# Swapping side chains on a minibinder for a GYD domain protein

The target is a GYD domain-containing protein from Streptomyces: MGKWIVVAQYGKGETYFTEVLRRLTGTRDEALEALRAATLTYGAPMREKWREVYRFPGGDSYLVIVKGAVSLTEYRIGIAEKVWDSNDPAVAKAVDASEGTYQDTPPAG

The starting design is a 70-residue minibinder: MEIRLSKDSKIVIERIAPGLYHAAYYEADPDSPDPNDFLPEASFYRKTDDINAVIAVALEYARKVAARKQ

Predicted starting complex, target first:
Amino acid sequence: MGKWIVVAQYGKGETYFTEVLRRLTGTRDEALEALRAATLTYGAPMREKWREVYRFPGGDSYLVIVKGAVSLTEYRIGIAEKVWDSNDPAVAKAVDASEGTYQDTPPAG
Amino acid sequence: MEIRLSKDSKIVIERIAPGLYHAAYYEADPDSPDPNDFLPEASFYRKTDDINAVIAVALEYARKVAARKQ
Repeated sequence: MGKWIVVAQYGKGETYFTEVLRRLTGTRDEALEALRAATLTYGAPMREKWREVYRFPGGDSYLVIVKGAVSLTEYRIGIAEKVWDSNDPAVAKAVDASEGTYQDTPPAG
Repeated sequence: MEIRLSKDSKIVIERIAPGLYHAAYYEADPDSPDPNDFLPEASFYRKTDDINAVIAVALEYARKVAARKQ
């Protein structure tokens, strides 16, 4: 169990945005499910022509390319686990207790 | 600059470098006993010398983010 966010980051014109799409408490697999759901719908323009979704190695972030009638927008969407909160010391304790449960194995490819 | 939108939401705008602003939209953490704990829900950087443009974008974005949670 951990505290996760699904976060999107993207540029538009002269502005660079960061948006927290979801906050959840759960397993990494639950956070990944929320991430995948977000990649299918986030950033949809009124008349979406097509959408391409690419997964980065490690599987915790995606490049999402969305074509509207007159727009083409690229989003980086991923998950992140909260590992520290100065207002809540239980966060670091929970991460330490579950360290062996949340292992990132280097990918075979 | 802090713009309080309600008891539970605010925008903080900073000029972090010449011609560069950062703005963040915050909502109160419903899981915290401290009413002054806020969570950043959205933020952006914008290259401009015009703080009024930053304020306008921040207000529009805050409205959109708040509406999505309804």

The site centres on a target strand running from Thr15 to Arg23. Strand 4 of the binder pairs with it through backbone hydrogen bonds, while binder helix 1 lies against the target's aromatic Phe17 and acidic Glu19.

All structures and binding effects here are computed rather than measured. Each trial modifies the best design so far, called the current lead.

## Trial 1: Ser43Asn/Phe44Met

Is the Ser43Asn/Phe44Met variant predicted to lose affinity?

Result: Yes, a loss is predicted.

In the binder's strand 4, Ser43 pairs with the backbone of target Thr18, and Phe44 rests against target Thr15 and Phe17. The variant cannot be placed reliably, and neither swap can be singled out. The starting design stays.

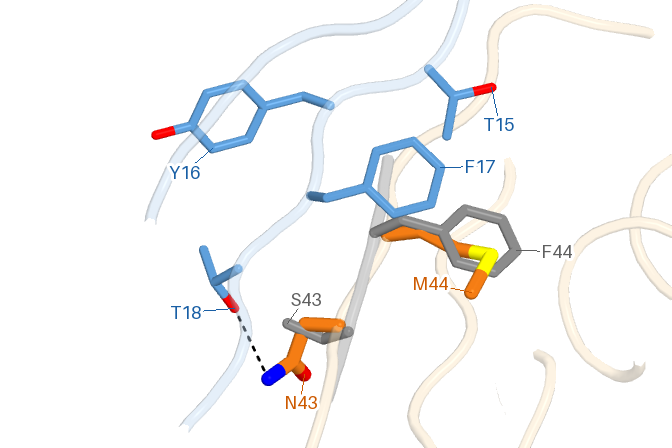
Ser43Asn/Phe44Met, with old side chains in gray, new ones in orange and target Thr15 through Thr18 in blue. Only one of the repeated predictions is pictured each time, with dashes for its possible hydrogen bonds; only those that persist from model to model count as bonds in the text.

## Trial 2: Ser43Asn/Arg46Asp

Is Ser43Asn/Arg46Asp expected to increase affinity?

Result: No; a decrease is expected.

Binder Arg46, further along strand 4, hydrogen-bonds to target Thr15. Aspartate is shorter and oppositely charged, which may be awkward near target Glu14. However, the variant's pose is uncertain, and Asn43 could also be responsible.

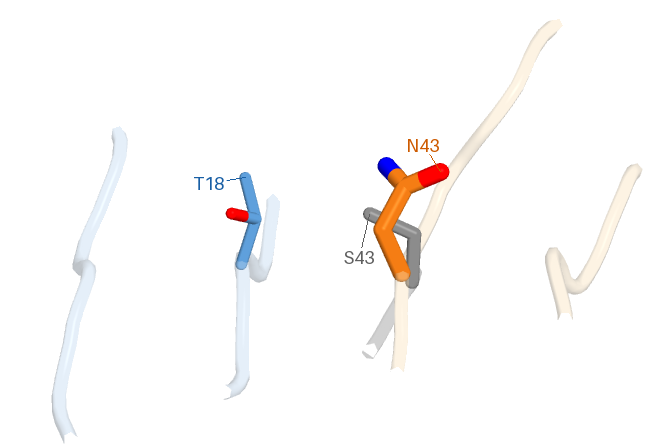
Ser43Asn beside target Thr18, with the variant overlaid on the earlier pose.

## Trial 3: Lys7Asp

Is the Lys7Asp variant modelled to bind more tightly than the current lead?

Result: No, about as tightly in the model.

Neither residue at this binder loop position keeps contact with the target, which probably explains the tolerance. Binder Arg68 newly touches target Tyr42, but the swap is not kept.

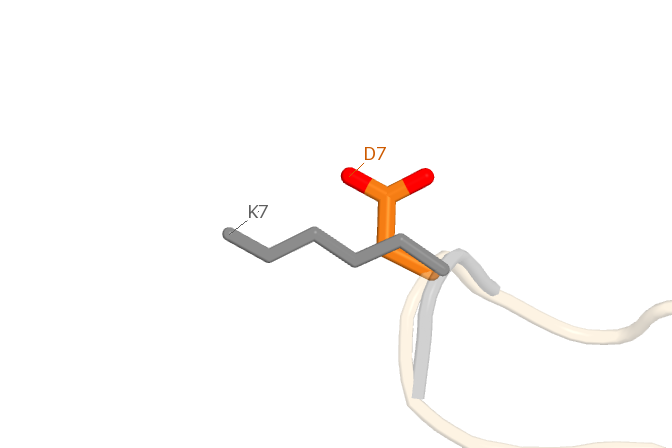
Lys7Asp, with the old binder overlaid on the new pose and no target residue close enough to draw.

## Trial 4: Glu41Trp

Is Glu41Trp predicted to enhance affinity, reduce it or be neutral?

Result: It is predicted to enhance affinity, and the variant becomes the current lead.

Glu41 in strand 4 forms a salt bridge with target Arg23. Tryptophan gives that up, keeps the backbone pairing with target Val20, and lies against Val20, Arg22 and Arg23. Its broad ring plausibly gains more by covering valine and arginine side chains than the charge pair provided.

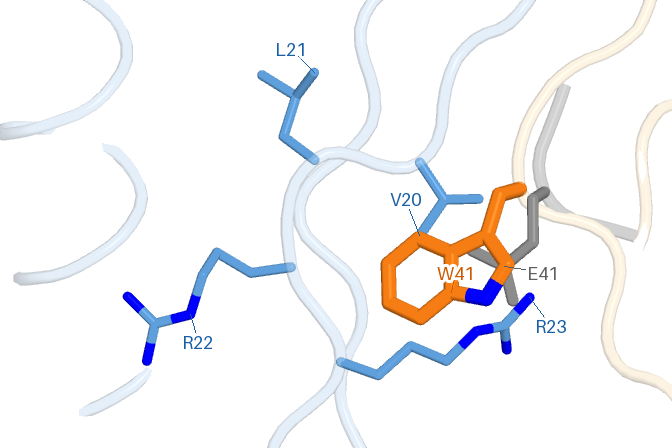
Glu41Trp with target Val20 through Arg23.

## Trial 5: Trp41Glu/Ala42Gln

Good or bad for predicted binding: Trp41Glu/Ala42Gln?

Result: Very bad, by the prediction.

The binder loses its new tryptophan, and the small Ala42, which sits against target Glu19, grows larger. No dependable pose emerges. The drop exceeds the previous gain, hinting that glutamine adds a cost of its own.

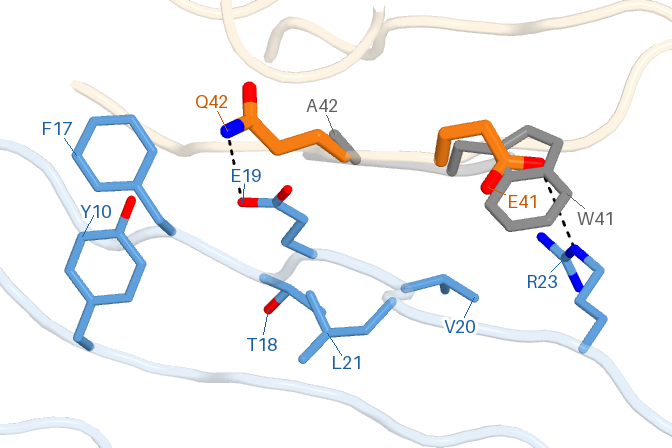
Trp41Glu/Ala42Gln with target residues including Glu19, Val20 and Arg23.

## Trial 6: Ser43Thr/Phe44Leu

Does the Ser43Thr/Phe44Leu variant lose predicted affinity?

Result: No, predicted affinity is roughly preserved.

Binder Thr43 keeps the backbone bond to target Thr18, and Leu44 still meets target Thr15 and Phe17. Threonine suits strands and leucine is hydrophobic, so an aromatic ring at 44 seems dispensable in this pairing. The current lead stays.

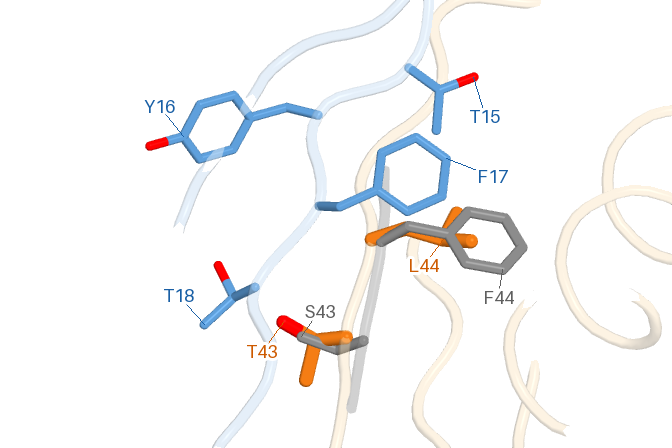
Ser43Thr/Phe44Leu opposite target Thr15 through Thr18.

## Trial 7: Phe44Gly/Tyr45Glu/Lys47Thr

Is Phe44Gly/Tyr45Glu/Lys47Thr expected to raise affinity?

Result: No; a large decrease is expected.

Binder Tyr45 and Lys47 pair with the backbones of target Tyr16 and Glu14, whereas the variant has no convincing placement. Glycine removes the side chain facing target Phe17 and tends to loosen strands, making it a reasonable suspect among the three.

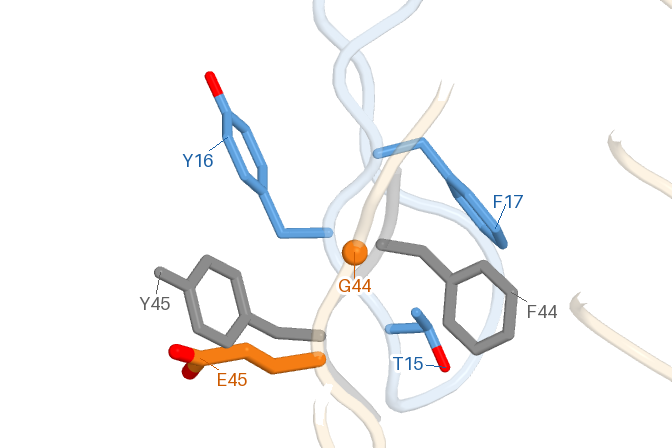
Phe44Gly and Tyr45Glu with target Thr15, Tyr16 and Phe17.

## Trial 8: Asn52Asp/Tyr61Thr

In the model, does the Asn52Asp/Tyr61Thr variant bind more tightly than the current lead?

Result: Yes, it is predicted to bind far more tightly, and both swaps carry forward.

Both lie in helix 1. Position 52 has no lasting target contact before or after. Tyr61 leans on target Phe17, which threonine only grazes, and binder Arg68 now settles against target Glu19. Removing the bulky ring may let the helix sit better, but the contacts do not explain so large a gain or show which swap provides it.

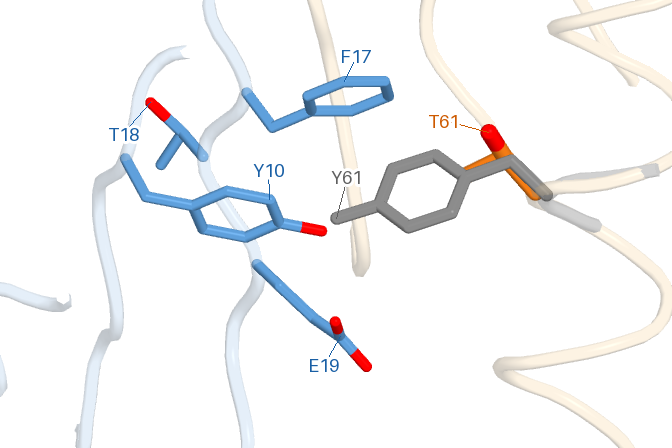
Tyr61Thr with target Tyr10, Phe17, Thr18 and Glu19.

## Trial 9: Val12Glu/Val57Gln/Lys64Arg

How does the prediction class Val12Glu/Val57Gln/Lys64Arg: enhancing, reducing or neutral?

Result: About neutral for predicted affinity.

Position 12, in binder strand 2, stays off the interface. In the helix, Val57Gln trades contact with target Phe17 for a hydrogen bond to Thr15, which binder Arg46 releases. Arg64 adds a salt bridge to target Glu19. Gains and losses may cancel, and nothing is kept.

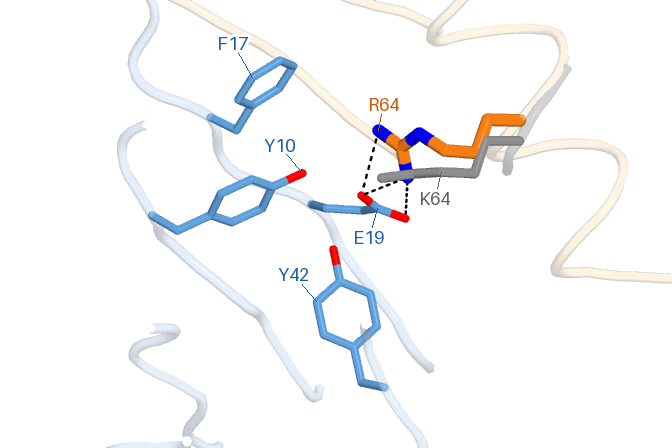
Lys64Arg with target Tyr10, Phe17, Glu19 and Tyr42.

## Trial 10: Pro40Leu/Val57Gln/Lys64Arg

Good or bad for modelled binding: Pro40Leu/Val57Gln/Lys64Arg?

Result: Neither, according to the model.

Leu40 in strand 4 retains proline's backbone hydrogen bond to target Arg23. Again Arg64 reaches target Glu19, and Gln57 bonds to target Thr15 in place of binder Arg46. The current lead is unchanged.

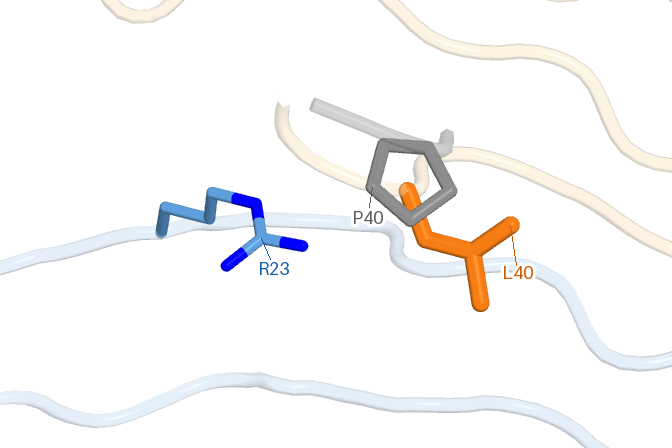
Pro40Leu beside target Arg23.

## Trial 11: Arg46Lys/Lys47Leu

Is the Arg46Lys/Lys47Leu variant computed to lose affinity?

Result: No, computed affinity is about the same.

Binder Lys46, long and positive like arginine, preserves the contacts with target Thr15. Position 47 binds target Glu14 through its backbone, as leucine also can. Binder Val65 and Arg68 lose their packing against target Glu19 without an evident net cost. Neither swap is adopted.

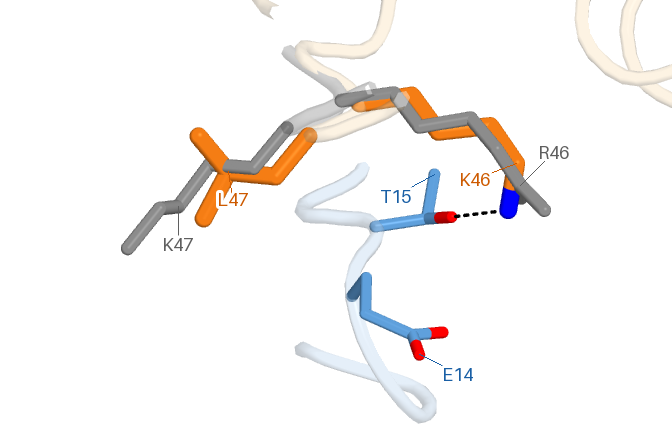
Arg46Lys/Lys47Leu with target Glu14 and Thr15.

## Trial 12: Ser43Asp/Tyr45Phe/Arg46Phe

Should we expect Ser43Asp/Tyr45Phe/Arg46Phe to increase affinity?

Result: No; a steep decrease is expected.

The backbone bonds to target Thr18 and Tyr16 survive. Phe46 touches target Glu14 and Thr15 but lacks arginine's hydrogen bond and charge. Aspartate is also a poor strand former, and a more negative binder may suit target Glu14 and Glu19 less well. Any of these could contribute.

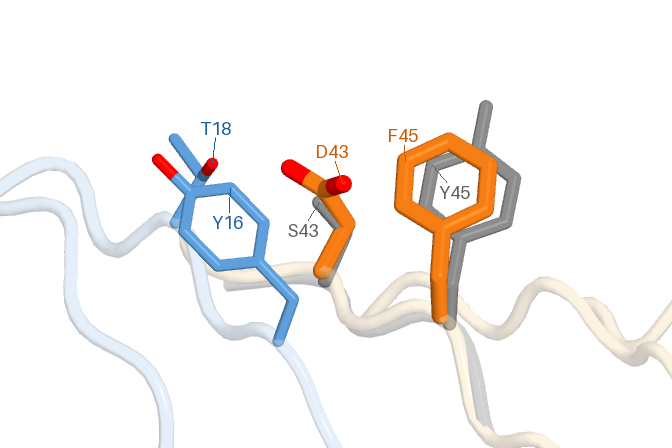
Ser43Asp and Tyr45Phe with target Tyr16 and Thr18.

## Trial 13: Arg68Val

Is the Arg68Val variant predicted to bind more tightly than the current lead?

Result: No, weaker binding is predicted.

Arg68 in helix 1 forms a salt bridge with target Glu19 and touches Leu21. The short, uncharged valine holds neither, and binder Val65 also loses contact with Glu19. Binder Lys64 picks up a salt bridge to that glutamate, apparently without making up the loss.

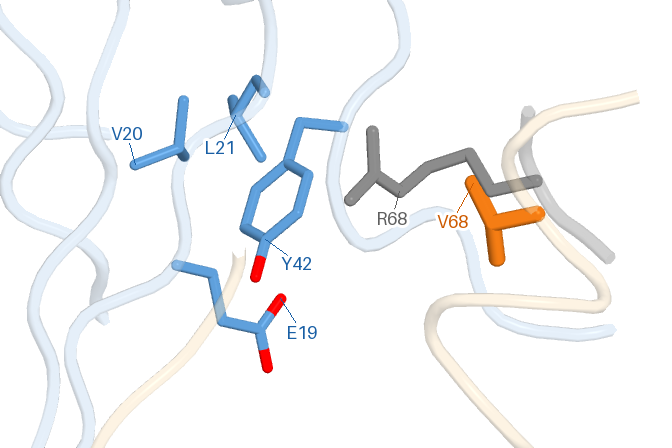
Arg68Val with target Glu19, Val20, Leu21 and Tyr42.

## Trial 14: Ser43His/Phe44Gly/Lys47Arg

Is Ser43His/Phe44Gly/Lys47Arg modelled as affinity-enhancing, affinity-reducing or neutral?

Result: Strongly affinity-reducing in the model.

These strand 4 positions normally engage target Glu14, Thr15, Phe17 and Thr18, but the variant's placement is unresolved. Gly44 again accompanies a large loss, though again it is not tested alone.

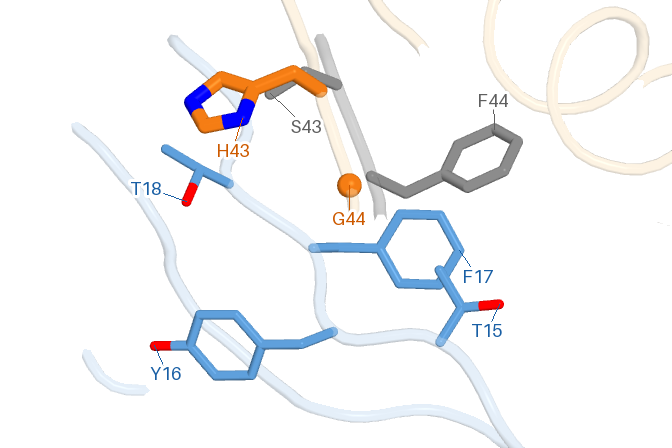
Ser43His and Phe44Gly with target Thr15 through Thr18.

## Trial 15: Phe44Ile/Lys47Asn

Good or bad for computed binding: Phe44Ile/Lys47Asn?

Result: Bad, as computed.

Binder Ile44 still meets target Thr15 and Phe17, and Asn47 keeps the backbone bond to target Glu14, so the contacts leave the loss unexplained. Isoleucine may fit less well than phenylalanine or leucine, or asparagine may weaken the strand.

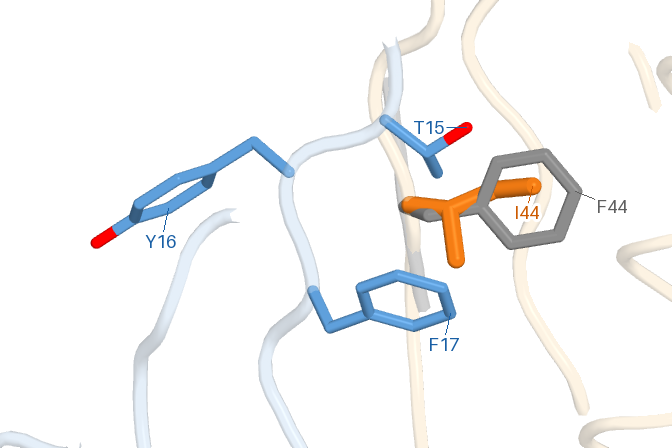
Phe44Ile with target Thr15, Tyr16 and Phe17.

## Trial 16: Pro40Leu/Lys47Leu/Lys64Arg

Does the Pro40Leu/Lys47Leu/Lys64Arg variant lose predicted affinity?

Result: No, it gains predicted affinity and becomes the current lead.

Both leucines maintain the existing backbone bonds, to target Arg23 and Glu14. Arg64 forms a salt bridge with target Glu19 that lysine lacks in the previous lead. The same bridge brings no net gain in trials 9 and 10, perhaps because Val57Gln offsets it there, but no single swap can take the credit.

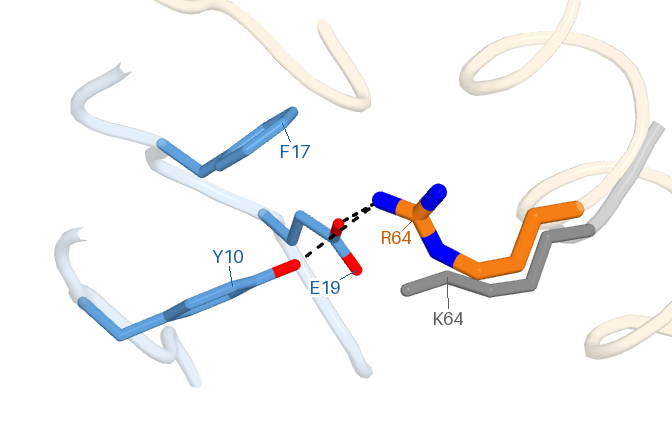
Lys64Arg with target Tyr10, Phe17 and Glu19.

## Trial 17: Leu39Pro/Phe44Tyr/Leu47Ala

Is Leu39Pro/Phe44Tyr/Leu47Ala expected to improve affinity?

Result: No; a large drop is expected.

All three strand positions keep their target partners: Arg23 for Pro39, Thr15 and Phe17 for Tyr44, and Glu14 for Ala47. The contacts therefore offer no explanation. Proline might distort the strand, or tyrosine's hydroxyl might be costly to bury.

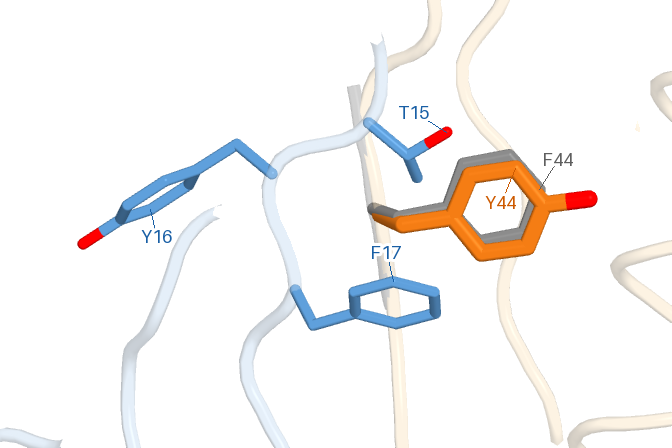
Phe44Tyr with target Thr15, Tyr16 and Phe17.

## Trial 18: Leu47Lys

Is the Leu47Lys variant modelled to bind more tightly than the current lead?

Result: No, about as tightly in the model, so Leu47 stays.

Restoring lysine leaves the backbone bond to target Glu14 intact. This suggests that the gain in trial 16 owes more to Leu40, Arg64 or both.

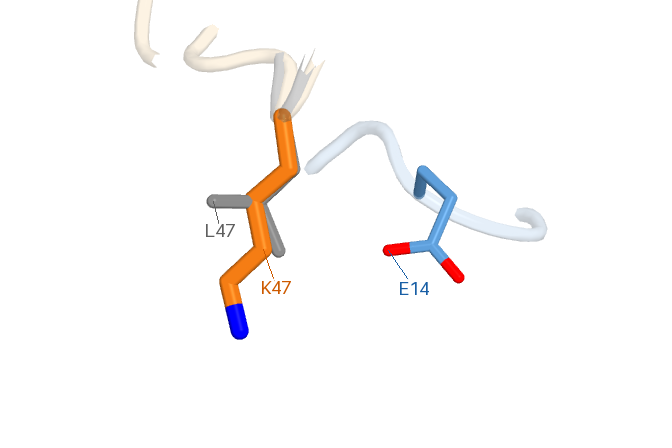
Leu47Lys beside target Glu14.

## The final design

The best design overall comes from trial 16: MEIRLSKDSKIVIERIAPGLYHAAYYEADPDSPDPNDFLLWASFYRLTDDIDAVIAVALETARRVAARKQ

It carries Pro40Leu/Glu41Trp/Lys47Leu/Asn52Asp/Tyr61Thr/Lys64Arg. Its predicted binding is far better than the starting design's, and its interface is modelled with confidence.

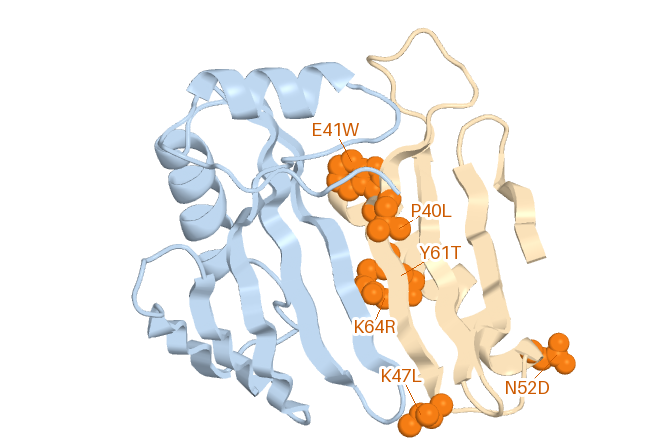
The final complex, with the target in pale blue, the binder in pale orange and side chains that differ from the start as orange spheres.

## What this target wants from a binder

The predictions favor a binder strand whose positions 41, 43, 45 and 47 pair with the backbones of target Val20, Thr18, Tyr16 and Glu14. Tryptophan at 41, covering target Val20, Arg22 and Arg23, is the one gain traced to a single swap. The better designs also have alanine at 42, serine or threonine at 43, phenylalanine or leucine at 44, and a long, positive hydrogen-bond donor at 46. Position 47 accepts lysine or leucine.

On the helix, the predictions favor arginine at 68, and probably at 64, facing target Glu19. Valine at 57 maintains contact with target Phe17, and the largest gain comes with a small threonine at 61 together with aspartate at 52.

The predictions argue against replacing Arg68 with a short hydrophobic residue. They also disfavor variants with glycine at 44 and, more tentatively, methionine, isoleucine or tyrosine there. Proline at 39, glutamine at 42, asparagine, aspartate or histidine at 43, and aspartate or phenylalanine at 46 deserve similar caution, although each of these strand swaps appears only in combination with others.